Researcher: The surface this 85-residue minibinder covers on human Mucin-6 (MUC6) is a patch of beta strands bordered by loops.

The target sequence is GHCSLEGGSFVTTFDARPYRFHGTCTYILLQSPQLPEDGALMAVYDKSGVSHSETSLVAVVYLSRQDKIVISQDEVVTNNGEAKWLPYKTRNITVFRQTSTHLQMATSFGLELVVQLRPIFQAYVTVGPQFRGQTRGLCGNFNGDTTDDFTTSMGIAEGTASLFVDSWRAGNCPAALERETDPCS

The starting binder is SMKRIRVYIEVEGDPEKIEEAALKIEEIAKELGVEVFVFVREEDGKTVVVILVYGDEEKVKEFVERVREILKELGAKVEVEEEEL

A model of the two together, with the target as the first chain:
């Protein structure tokens, strides 16, 4: 299964359903029981310049009970807040420079992430067949049916990308927090 | 130098009410200067909410105390694991 995060906040799900959204939060890309230690893959979006949509991908995060691996557009890789020299290896994960413009995170549990650093920060998620029908998040449910790829975190199939994406928010949403504390917005 | 910790909080209860509280929880994190993730996960056919917080030990512990109070008011069951970074 392949899920892509491309410029202008474009996403293509594991079932090949394309959509676009505008948001400045951290979102769940992928949850699955196939990820060890309660693992999740997340994407961080922020406001972009004038060349694309109002938001773009600025980091990808792999989070588990043991690790918080961050690959960001500043080309720094961290685990649990510490910068790491590449290639970087844990028991189950290896992060390495694939090319001068691409980093790769390879895992023993069937998840592969390729991050294009330049010219535009983009990400490509690949999962093995054991993930079929067992994924949740912005990359969809991988069940071969595009009609329910917009399933929210509460299990509701939506017809619009915006409601679906908002349900997979995992934090770092300054606009939402400021609206709650700023009566003038 | 200040010790940094990570606390993983697993919350069982009414997920809609817990997610309504997520904005308050994120506000507390901003106030205390800690990094927080609040998200939904499925576990054994049940929906649970995960709150994962990183930061200085003193601030994280204050965060956890305040969040426990919010979650107790919702009647939620809370399981907490702490780890030094």
């Amino acid at each position: 299964g392949h899920c892509s995060l491309e410029g202008g906040s474009f996403v293509t799900t594991f079932d090949a359903r394309p959509y676009r959204f505008h948001g400045t939060c951290t979102y769940i890309l992928l949850q699955s029981p196939q990820l060890p230690e309660d693992g999740a893959l997340m994407a961080v979006y922020d406001k972009s310049g004038v060349s694309h949509s109002e938001t773009s991908l600025v980091a990808v995060v792999y989070l588990s009970r043991q690790d918080k691996i961050v690959i960001s557009q500043d080309e720094v890789v961290t685990n649990n807040g510490e910068a790491k020299w590449l290639p970087y290896k844990t028991r189950n994960i290896t992060v390495f420079r694939q090319t001068s413009t691409h980093l790769q995170m390879a895992t023993s549990f069937g998840l592969e992430l390729v991050v294009q650093l330049r010219p535009i920060f983009q990400a490509y998620v690949t999962v093995g067949p054991q993930f079929r029908g067992q994924t949740r998040g912005l990359c969809g449910n991988f069940n071969g049916d595009t009609t329910d790829d917009f399933t929210t975190s509460m299990g509701i199939a939506e017809g619009t990308a915006s409601l679906f994406v908002d349900s997979w928010r995992a934090g770092n949403c300054p606009a939402a927090l400021e609206r709650e504390t700023d009566p003038c917005s | 130098s200040m010790k940094r910790i990570r606390v993983y909080i697993e919350v069982e209860g009414d997920p809609e009410k817990i997610e309504e509280a997520a904005l308050k929880i994120e506000e507390i994190a901003k106030e205390l200067g800690v990094e927080v993730f609040v998200f939904v996960r499925e576990e054994d056919g049940k929906t649970v909410v995960v709150i994962l917080v990183y930061g200085d030990e003193e601030k994280v512990k204050e965060f956890v105390e305040r969040v426990r109070e919010i979650l107790k008011e919702l009647g939620a069951k809370v399981e907490v694991e702490e780890e030094e970074l």

Modeller: All structures and binding effects here are computed, and none has been tested by experiment.

Researcher: The first step changes the binder with V36I and Y54E. V36, in strand 2, grazes target A170 and N172; Y54, in strand 3, rests against target L63 and K68. What is your verdict?

Modeller: Unfavourable; predicted binding goes down, so the start remains the parent sequence. E54 forms a salt bridge with target K68 but gives up the tyrosine's packing, while I36 remains peripheral. Either change could be responsible.

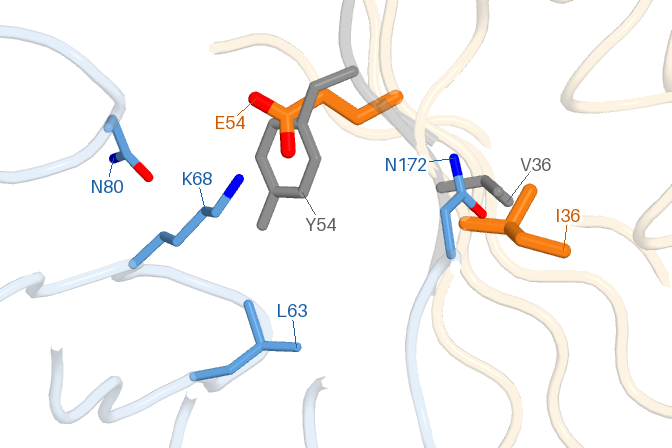
V36I and Y54E near target L63, K68 and N172, with old side chains gray, new ones orange and target residues blue. In every panel, a dashed line is a polar contact in that particular model; some don't hold up in repeat predictions, and the text doesn't count them.

Researcher: Next, Y54E comes with F37L. In strand 2, F37 touches target T26, M42 and K68. Does the pair improve affinity?

Modeller: Yes, predicted affinity improves, and this becomes the parent sequence. L37 meets target T26, M42 and A170, and E54 again pairs with target K68. The smaller leucine may leave that lysine freer for the glutamate, though neither change is isolated.

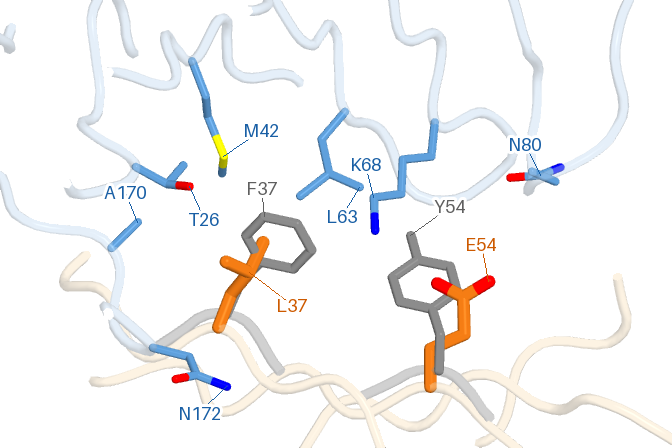
F37L and Y54E with target T26, M42, K68 and A170.

Researcher: Now L37F, F39W and L52V. Near L37, F39 contacts target I28, M42, L63 and A170; L52, in strand 3, has no lasting contact. Does binding get worse or better?

Modeller: Worse, the prediction says. The binder shifts: W39 reaches target Q31 but leaves M42 and A170, while F37 and V52 both meet target L63. The larger rings may not fit the original seating.

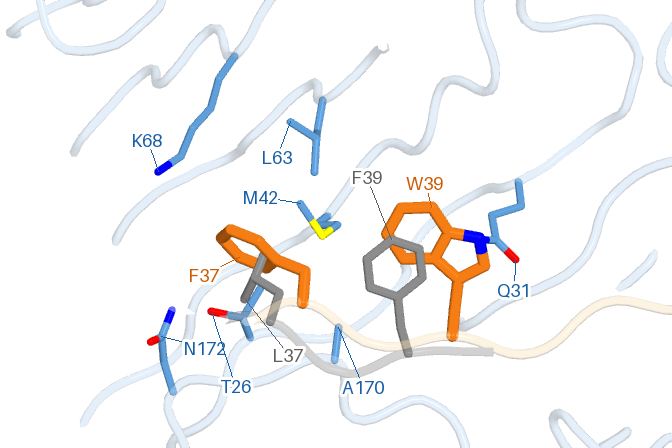
L37F and F39W with target T26, Q31, M42 and L63.

Researcher: Does L37Y alone, replacing the leucine against target T26, M42 and A170, favour binding or disfavour it?

Modeller: Neither, it seems from the prediction, so leucine stays. Tyrosine keeps the same partners, suggesting a ring can fit, although binder V38 loses its backbone hydrogen bond to target G171.

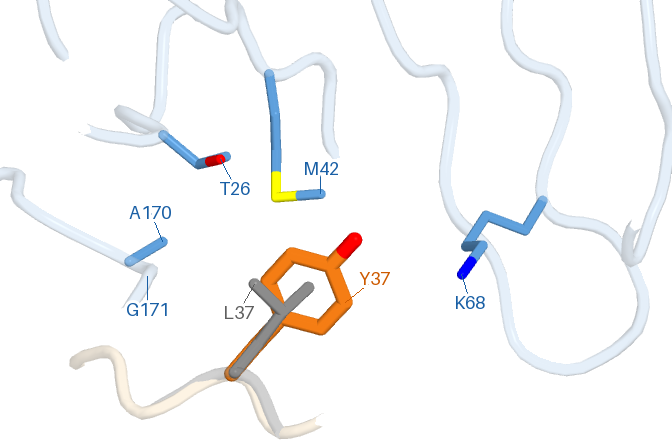
L37Y with target T26, M42 and A170.

Researcher: What verdict would you give L23Y with L37F? L23, in helix 1, makes no stable target contact, and L37 sits as before.

Modeller: Strongly unfavourable; predicted binding falls a long way. Y23 only brushes target R169, A176 and R179, and F37 trades target M42 for K68. Those contacts hardly explain so large a drop; tyrosine might disturb the helix's own packing.

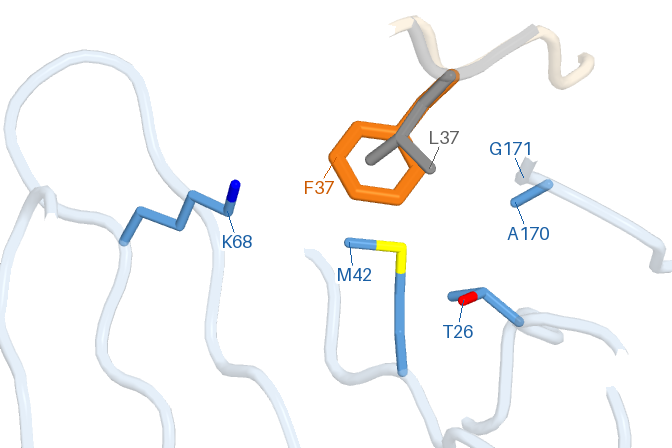
L37F with target T26, M42, K68 and A170.

Researcher: Take L37F with L52Y, replacing the leucine on target T26, M42 and A170 and the one without a steady partner. Does affinity improve?

Modeller: No, predicted affinity drops sharply. Y52 hydrogen-bonds to the backbone of target E37, D38 and R65, but the binder moves, and its E10 loses a salt bridge to target R65. The new bonds probably fail to repay that displacement.

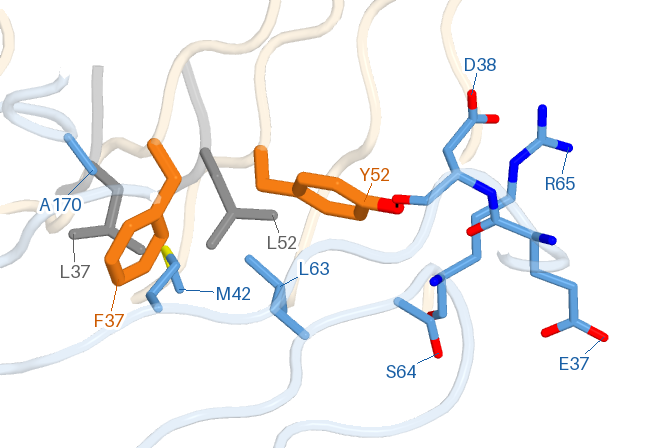
L37F and L52Y with target E37, D38, M42, L63 and R65.

Researcher: And L37F with V50T? L37 has the same partners, while V50, in strand 3, has no regular target contact. Worse or better?

Modeller: Worse, by the prediction. F37 adds target K68, T50 finds no steady partner, and binder V38 loses its bond to target G171. Phenylalanine may crowd the lysine, or polar threonine may unsettle the binder's fold. The parent sequence still carries only F37L and Y54E.

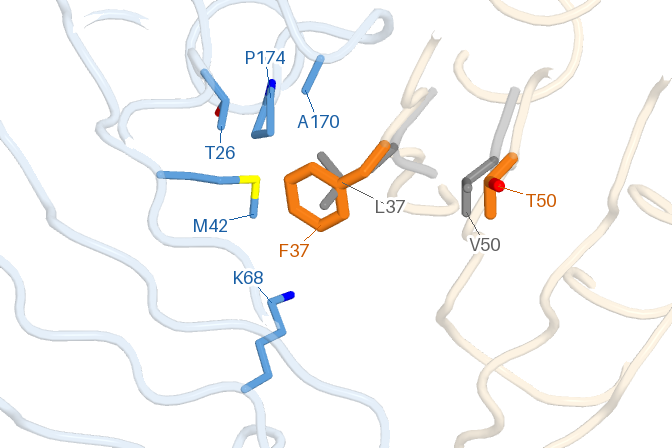
L37F and V50T with target T26, M42, K68 and A170.

Researcher: The next step combines Y8W, V40I and T47L, in strands 1, 2 and 3. Y8 hydrogen-bonds to the target's S64 backbone and leans on its R65. V40 touches target S153 and bonds through its backbone to target Q31; T47 touches target M154. Does this favour binding?

Modeller: It favours it in the model, and all three enter the parent sequence. W8 loses the hydrogen bond but spreads over target L63, S64 and R65. I40 keeps valine's contacts and joins L47 on target M154. Covering that methionine with larger hydrophobic groups plausibly helps, though this step cannot apportion credit.

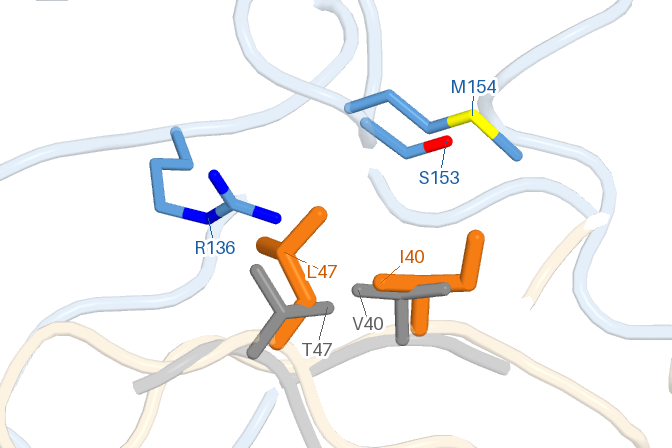
V40I and T47L with target R136, S153 and M154.

Researcher: F39S removes the ring now lying against target I28, L63 and A170. Your verdict?

Modeller: Unfavourable; computed binding goes down, and F39 stays. Serine reaches only target I28, and is probably too small and polar to cover this hydrophobic patch.

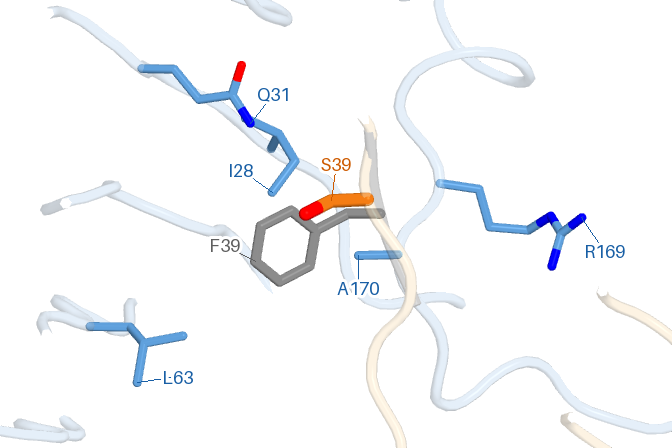
F39S with target I28, L63 and A170.

Researcher: In helix 1, binder E26 touches target N172 and hydrogen-bonds to its backbone. Does E26Y improve affinity?

Modeller: Yes, modelled affinity improves, and E26Y joins the parent sequence. Tyrosine lies along target G171 and N172 and bonds to the G171 backbone. Its ring likely covers this loop better, since glycine leaves the backbone accessible. The gain comes despite binder E35 losing its salt bridge to target K68.

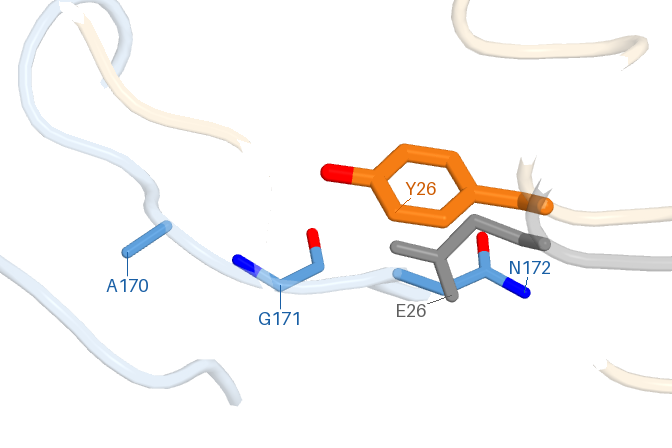
E26Y with target A170, G171 and N172.

Researcher: In this parent sequence, F39 touches target I28 and A170, and L52 touches target L63. Is binding worse or better with F39Y and L52W?

Modeller: Most likely neither, as modelled, so neither is kept. Y39 adds target M42 and W52 adds target K68, whose salt bridge switches from binder E54 to E35. The extra packing may simply offset what is displaced.

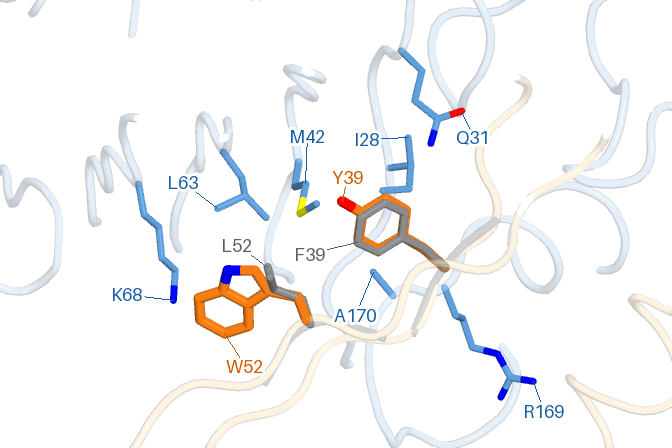
F39Y and L52W with target I28, M42, L63 and K68.

Researcher: What about W8Y with L52W? W8 covers target L63, S64 and R65, and L52 also meets that leucine. Does the pair favour binding or disfavour it?

Modeller: Neither, the prediction suggests, and the parent sequence stands. Y8 regains the bond to the target's S64 backbone, while W52 touches target L63 and K68. It looks like an even exchange.

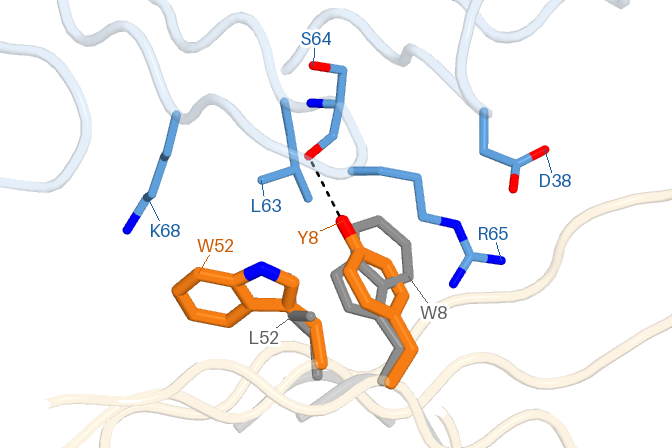
W8Y and L52W with target L63, S64, R65 and K68.

Researcher: What is the verdict on W8Y alone, replacing that same tryptophan over target L63, S64 and R65?

Modeller: Neutral; predicted binding is flat, and W8 stays. Tyrosine keeps target R65, and its bond to target S64 apparently compensates for less packing. This hints that the earlier triple change owes more to V40I and T47L than to Y8W.

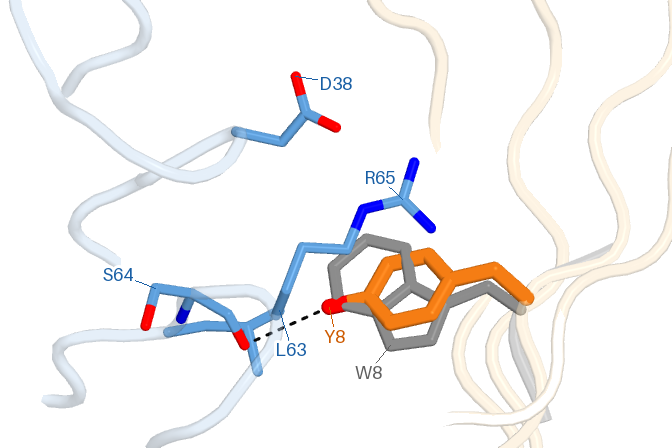
W8Y with target L63, S64 and R65.

Researcher: W8Q and Y26R replace both that tryptophan and the tyrosine on target G171 and N172. Does affinity improve?

Modeller: No, computed affinity drops steeply. Q8 only skims target D38 and R65. R26 hydrogen-bonds to the loop backbone but brings its positive charge near target R169. Lost aromatic packing and charge repulsion could both contribute.

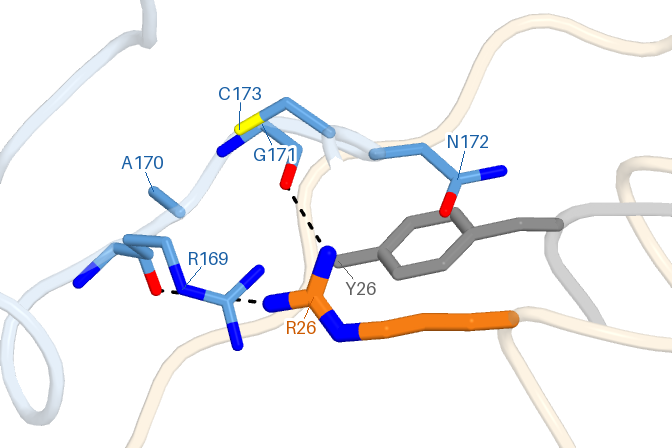
Y26R with target R169, G171 and N172.

Researcher: With L52W by itself, replacing the leucine against target L63, does binding get worse or better?

Modeller: Most likely neither, according to the prediction. W52 keeps target L63 and adds K68, but that lysine loses binder R6 and E54 while gaining E35. The bulk seems to rearrange contacts without net benefit, so L52 stays.

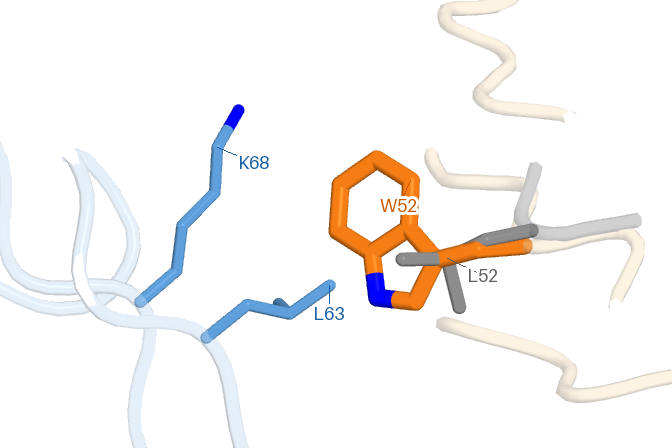
L52W with target L63 and K68.

Researcher: Which design is best overall?

Modeller: The one carrying Y8W, E26Y, F37L, V40I, T47L and Y54E. It is predicted to bind far better than the start, with a confidently modelled interface.

Its sequence is SMKRIRVWIEVEGDPEKIEEAALKIYEIAKELGVEVLVFIREEDGKLVVVILVEGDEEKVKEFVERVREILKELGAKVEVEEEEL

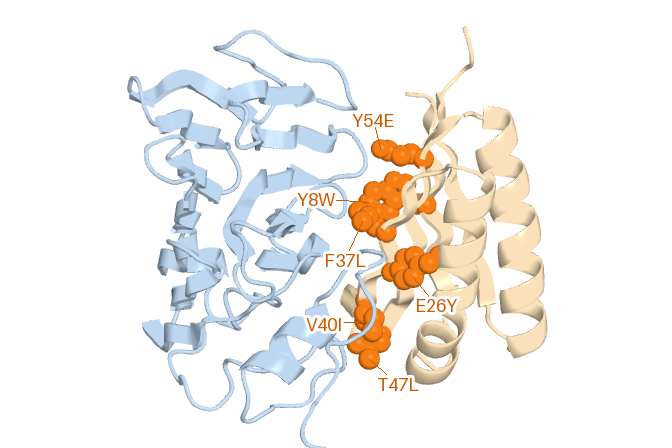
The whole final complex, with the target pale blue, the binder pale orange and side chains that differ from the start as orange spheres.

Researcher: What does this target want from a binder?

Modeller: The predictions favour a strand whose backbone bonds to target A170 and Q31, through binder positions 38 and 40, with hydrophobic side chains alongside. Binder position 37 takes leucine or tyrosine against target T26 and M42. Position 39 suits phenylalanine over target I28 and A170, with tyrosine apparently tolerated. Binder I40 and L47 together cover target M154.

Around these, the models favour binder Y26 on the target's G171 loop, and tryptophan or tyrosine at binder position 8 against target R65. Binder position 52 accepts leucine or tryptophan. The best design also pairs its E54 with target K68, its E10 and E81 with target R65, and its R41 with target D38, though no step isolates those bridges.

The predictions argue against serine at binder position 39 and against replacing the rings at 8 and 26 together with glutamine and arginine. They also disfavour every combination that restores F37, especially with tyrosine at 23 or 52, where the replaced leucine has no steady target contact.